The target is a SAM-dependent methyltransferase from Lysinibacillus.

Target sequence: MSIWSDQASPPLYVYGTEANRFITSSVQYLPKQAKIAAYAENEGANAVFLAKLGHQVTVYDSTSYGLAKVQLLARMNGVSIVTKRVELIEYELPQENYDGAIMVFGHFKHKFQLVVLDKIMNSIKLNGVFMFEVYEYAQLLYNTGGPNDMAYLYNAEDILRWARRYKLKHYFTGEIEQHEASFQKNTRRVIQVIVEK

Starting minibinder sequence: MKVTFPPGVKEEDVKEMLKKAGLKNVKVGKDKDGNVYAEVDDDDEEFDINLNKLTDKEFELFQLFLMLLHEEMKKKR

All structures and effects on binding described here are computed, not measured.

What does Glu45Gln do in a loop of the starting binder?

Predicted binding is unchanged. Glu45 only grazes the target's Arg85, while Gln45 forms a backbone hydrogen bond to it, and the binder's Leu51 loses its packing against target Arg75. The negative charge at position 45 appears dispensable. The starting design remains the incumbent, the best so far.

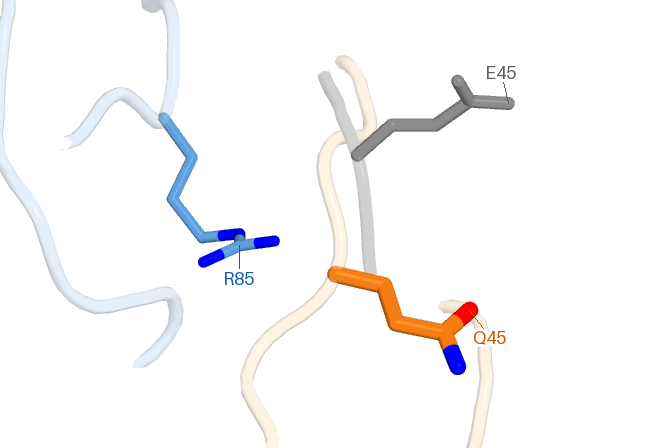
Glu45Gln beside target Arg85, with the old side chain in gray, the new one in orange and target residues in blue. In every panel, a dashed line is a polar contact in that particular model; the text counts only contacts that most of the models share.

How does Phe59Asp, in the binder's second helix, fare?

It is expected to reduce affinity and is dropped. Phe59 lies against the target's Leu72, Arg75 and Met76, whereas the variant cannot be placed reliably on the target. Aspartate could in principle pair with the arginine, but it probably cannot replace a broad ring covering these largely nonpolar side chains.

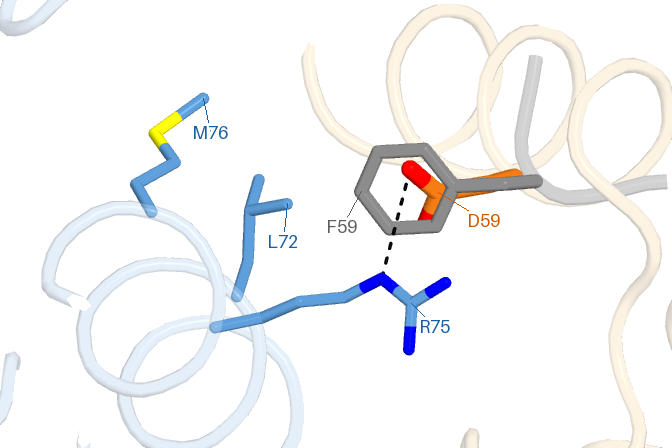
Phe59Asp with target Leu72, Arg75 and Met76.

What happens with Leu51Ile in the binder's loop?

Predicted binding is reduced, so the incumbent stays. Leu51 rests on the target's Gln71, Leu72 and Arg75, and makes a backbone hydrogen bond to Arg75. With isoleucine, the binding mode becomes uncertain. The two residues are isomers, so shape is the likely issue: branching next to the backbone may not suit this spot.

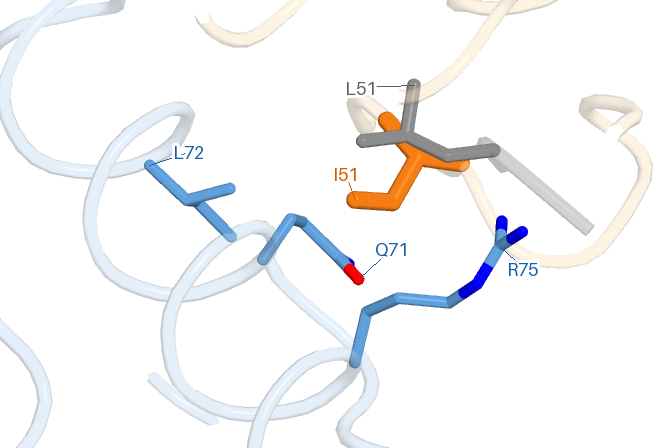
Leu51Ile with target Gln71, Leu72 and Arg75.

Does Asp44Glu in the same loop make a difference?

It is predicted to be harmless, but offers no gain and is not kept. Both residues bond to the target's Arg85 through their backbone, which may explain why side-chain length matters little. Binder Leu51 again loses its packing against target Arg75.

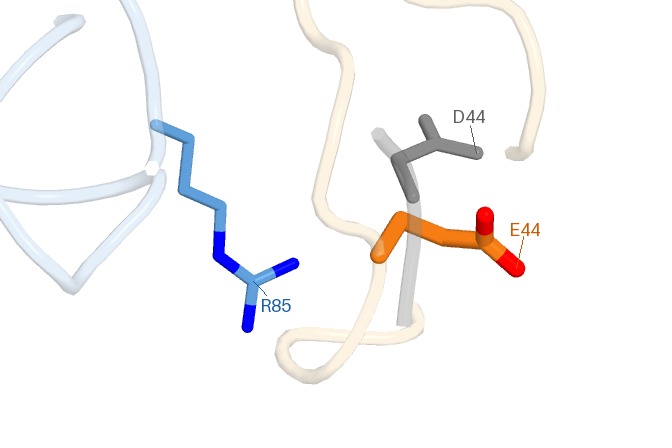
Asp44Glu beside target Arg85.

What about Asn52Ile + Phe62Trp?

The pair is predicted to be harmful and is set aside. In the incumbent, loop residue Asn52 just brushes the target's Arg75 and Ser80, and Phe62 in the second helix contacts target Leu72. The variant yields no dependable complex. Tryptophan may be too bulky, or isoleucine may disturb the loop, but their effects cannot be separated.

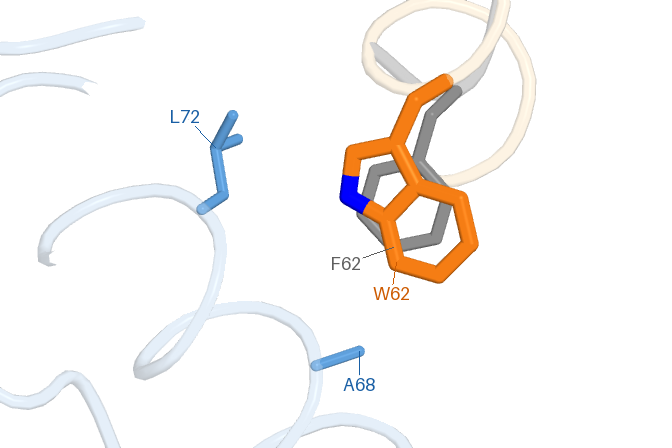
Phe62Trp with target Ala68 and Leu72.

How does the binder respond to Glu45Asp + His70Glu?

Predicted binding is essentially unchanged, and the incumbent stands. Asp45 gains packing and a backbone hydrogen bond with the target's Arg85. In the second helix, Glu70 keeps the histidine's contact with target Leu12 and hydrogen bond to target Tyr65, and also leans on that tyrosine. Elsewhere, binder Leu64 meets target Ile3, while Leu51 loses its packing against Arg75. Glutamate seems able to fill the histidine's polar role.

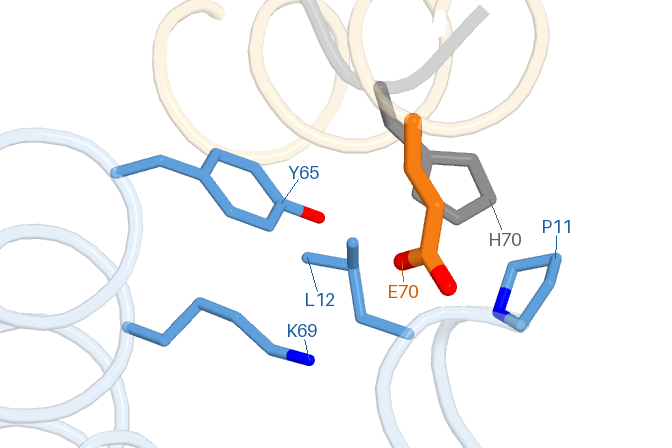
His70Glu with target Pro11, Leu12, Tyr65 and Lys69.

What comes of Leu51Phe + Phe59Leu?

This exchange is expected to reduce affinity and is not adopted. Both original residues cover the target's Leu72 and Arg75, and once they trade places no trustworthy binding mode emerges. The overall composition is the same, which suggests that the placement of each shape matters, though either substitution could be responsible.

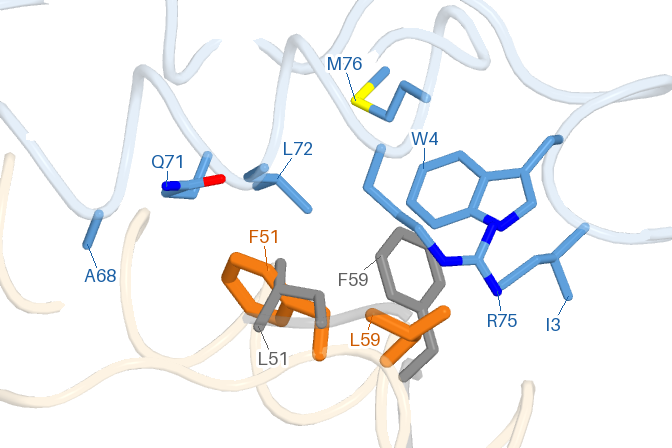
Leu51Phe + Phe59Leu with target residues including Gln71, Leu72, Arg75 and Met76.

What is the effect of Val40Leu, in the binder's third strand?

Predicted binding is improved, and this variant becomes the incumbent. Val40 has no consistent contact with the target, while the longer leucine just reaches its Ser64 and Tyr65. The binder's Asn25 gains a hydrogen bond to Ser64, Asp42 meets Thr63 and Phe47 meets Arg85, although Leu51 and Phe59 lose packing against Arg75 and Met76, respectively. The benefit may come mainly from seating neighboring residues better.

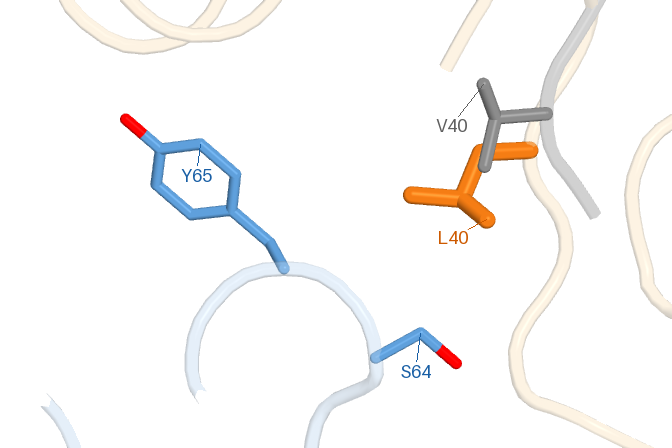
Val40Leu with target Ser64 and Tyr65.

How does Leu66Ala, in the second helix, turn out?

Predicted binding is sharply reduced, and the substitution is discarded. Leu66 nestles among the target's Leu12, Tyr65, Ala68, Lys69 and Leu72. With alanine, the binder has no well-defined position on the target. A lone methyl group probably leaves this central hydrophobic site underfilled.

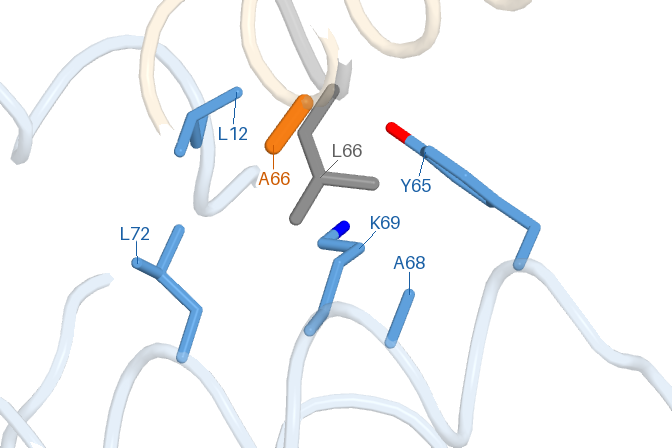
Leu66Ala with target Leu12, Tyr65, Ala68, Lys69 and Leu72.

And Leu66Trp at the same position?

It is expected to reduce affinity, though less severely, so leucine stays. Trp66 still touches the target's Tyr65, Ala68, Lys69 and Leu72, but misses Leu12, and the binder shifts. New contacts form with target Ile3, Arg75 and Met76, while binder Asn25 and Asp42 each lose a hydrogen bond to target Ser64. Taken with alanine, this suggests a site sized for leucine.

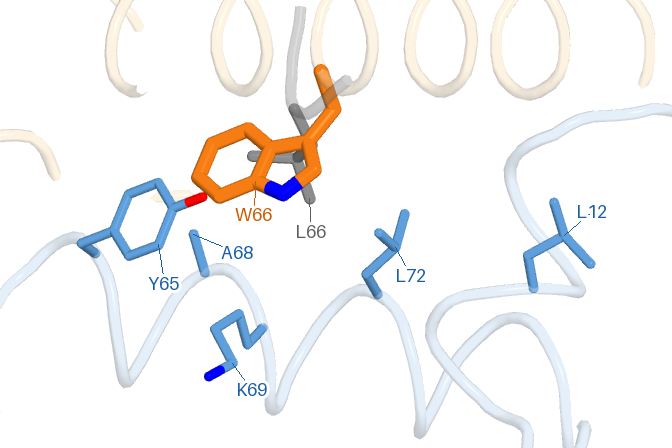
Leu66Trp with target Leu12, Tyr65, Ala68, Lys69 and Leu72.

Where does Gln63Val, also in the second helix, lead?

It is predicted to be helpful and joins Val40Leu in the incumbent. Gln63 lies against the target's Trp4 and Leu72; valine keeps both and adds Pro10, which binder Met67 now touches too. A compact hydrophobic group plausibly suits these nonpolar neighbors better than an amide. The gain comes despite losing binder Ile49's backbone hydrogen bond to target Thr83 and binder Asp56's salt bridge to target Arg75.

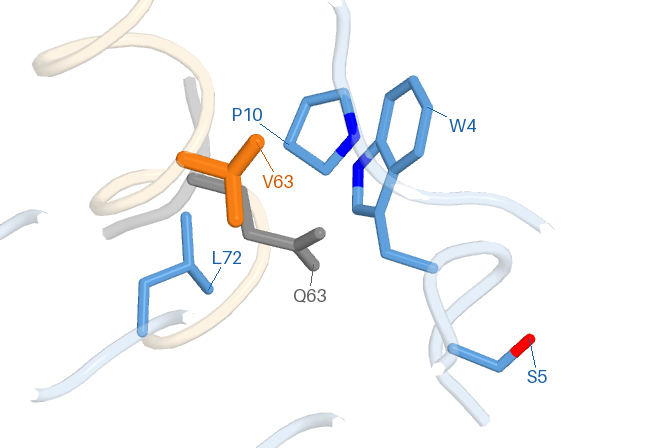
Gln63Val with target Trp4, Ser5, Pro10 and Leu72.

What does Glu45Tyr do in the binder's loop?

It is expected to reduce affinity greatly and is not carried forward. In the current incumbent, Glu45 makes a backbone hydrogen bond to the target's Arg85, which tyrosine only skims. Binder Asp42 also loses its contact with target Thr63 and its hydrogen bonds to Ser64, though His70 gains one to Tyr65. Since glutamine and aspartate were tolerated in earlier variants, the bulky ring is a likelier cause than the lost charge.

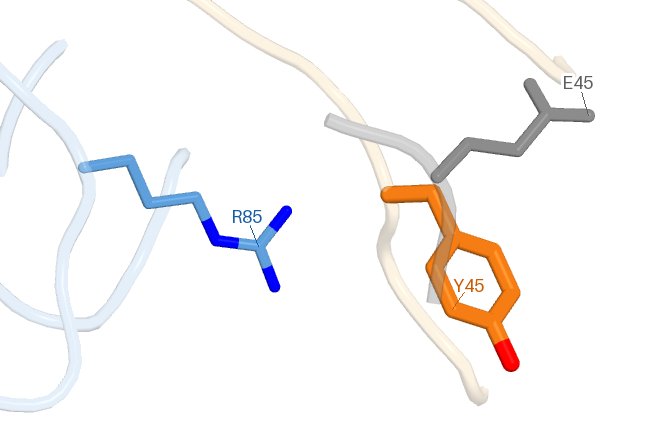
Glu45Tyr beside target Arg85, with the old binder laid onto the new pose.

How do Phe47Ile + Leu69Ile perform together?

Predicted binding is greatly improved, and both enter the incumbent. Each keeps its predecessor's partners on the target: Ser64 and Arg85 for loop residue Ile47, and Tyr65 for helix residue Ile69. Binder Leu40 now settles against Tyr65 and Leu66 gains a backbone hydrogen bond to it, while Glu46 loses contact with target Tyr91. A snugger fit around Tyr65 is possible, but these modest changes do not fully explain the gain, and neither substitution can be credited alone.

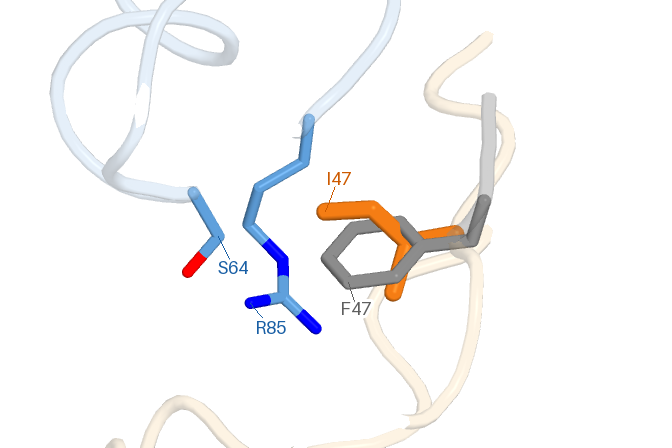
Phe47Ile with target Ser64 and Arg85.

What follows from Ile49Thr in the loop?

It is predicted to be very harmful, and the incumbent is retained. Ile49 covers the target's Leu67, Ala68 and Gln71, with a backbone hydrogen bond to Gln71. The threonine variant finds no convincing placement. Threonine is similarly branched but smaller and polar, so it probably serves this hydrophobic patch poorly.

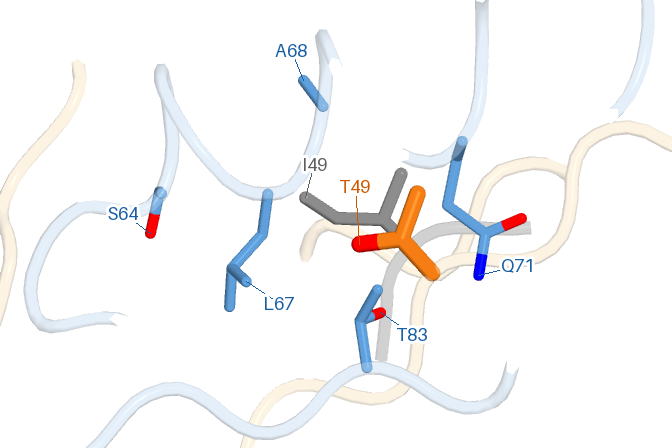
Ile49Thr with target Ser64, Leu67, Ala68, Gln71 and Thr83.

What is the result of His70Met in the second helix?

Predicted binding is strongly reduced, so histidine stays. His70 now donates a hydrogen bond to the backbone of the target's Pro11 and touches Leu12. Methionine contacts both but loses the bond. Binder Leu66 and Met67 gain contact with Leu12, while Leu40 leaves target Tyr65 and Phe59 and Glu60 lose interactions with target Ser2. Glutamate, tolerated in an earlier pair, kept a hydrogen bond, so this position may need a polar group.

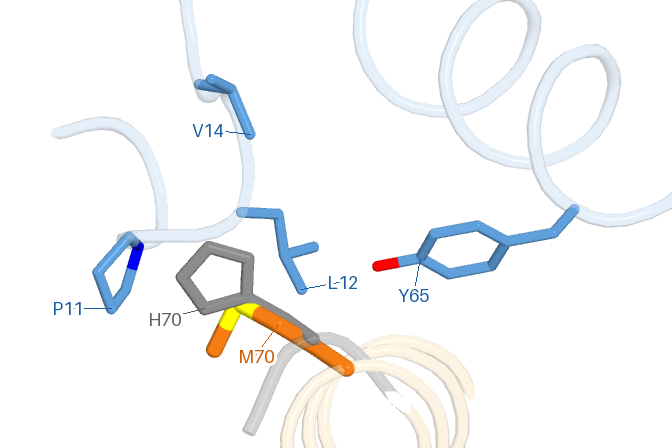
His70Met with target Pro11, Leu12, Val14 and Tyr65.

What happens with Asp43Trp + Glu60Asp?

The combination is expected to reduce affinity markedly and is not kept. In the loop, Trp43 trades aspartate's backbone hydrogen bond to target Arg85 for one to Ser64, and lies against Ser64 and Tyr65. In the helix, the shorter Asp60 retains bonds to target Ser2 and Ile3 but loses the one to Trp4. Binder Asn25 and Asp42 each lose a bond to Ser64 and Leu40 leaves Tyr65, despite gains at target Ser2 and Arg75. Crowding by tryptophan, aspartate's shorter reach, or both may be responsible.

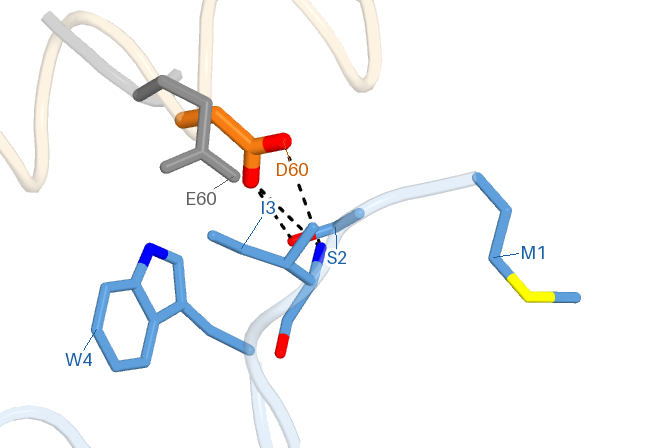
Glu60Asp with target Met1, Ser2, Ile3 and Trp4.

Which design is best overall?

The final incumbent carries Val40Leu + Phe47Ile + Gln63Val + Leu69Ile. Its predicted binding is greatly improved over the start, and its interface is modelled with confidence.

Final sequence: MKVTFPPGVKEEDVKEMLKKAGLKNVKVGKDKDGNVYAELDDDDEEIDINLNKLTDKEFELFVLFLMLIHEEMKKKR

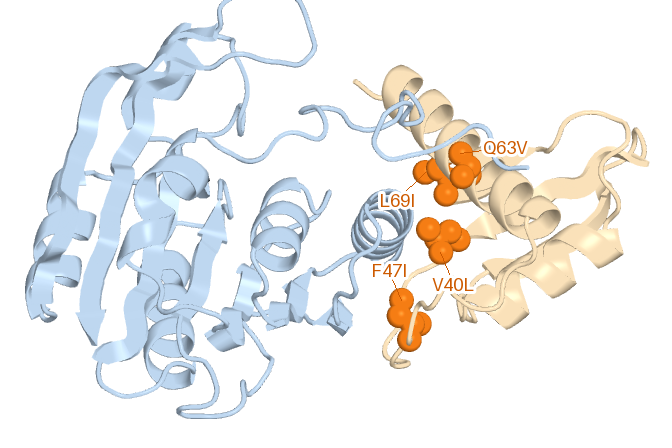
The whole final complex, with the target in pale blue, the binder in pale orange and side chains that differ from the start as orange spheres.

What does this target want from a binder?

The predictions favor closely fitted hydrophobic side chains along the target helix from Ser64 to Arg75. On the binder, that means Ile49, Leu51, aromatic Phe59 and medium-sized Leu66, with compact Val63 reaching the target's Trp4 and Pro10. Leu40 and the jointly introduced Ile47 and Ile69 are favored around target Ser64 and Tyr65.

Polar contacts frame this core in the model. Binder Asn25 and Asp42 bond to target Ser64, Asp42 and the nearby loop backbone hold Arg85, Glu60 engages the target's N-terminus, and position 70 appears to need a hydrogen-bonding side chain.

The predictions argue against small polar residues at binder positions 49 and 59, isoleucine at 51, a much smaller or larger residue at 66, tyrosine at 45 and methionine at 70. Tryptophan at 43 or 62 is also suspect, although each is seen only alongside another substitution.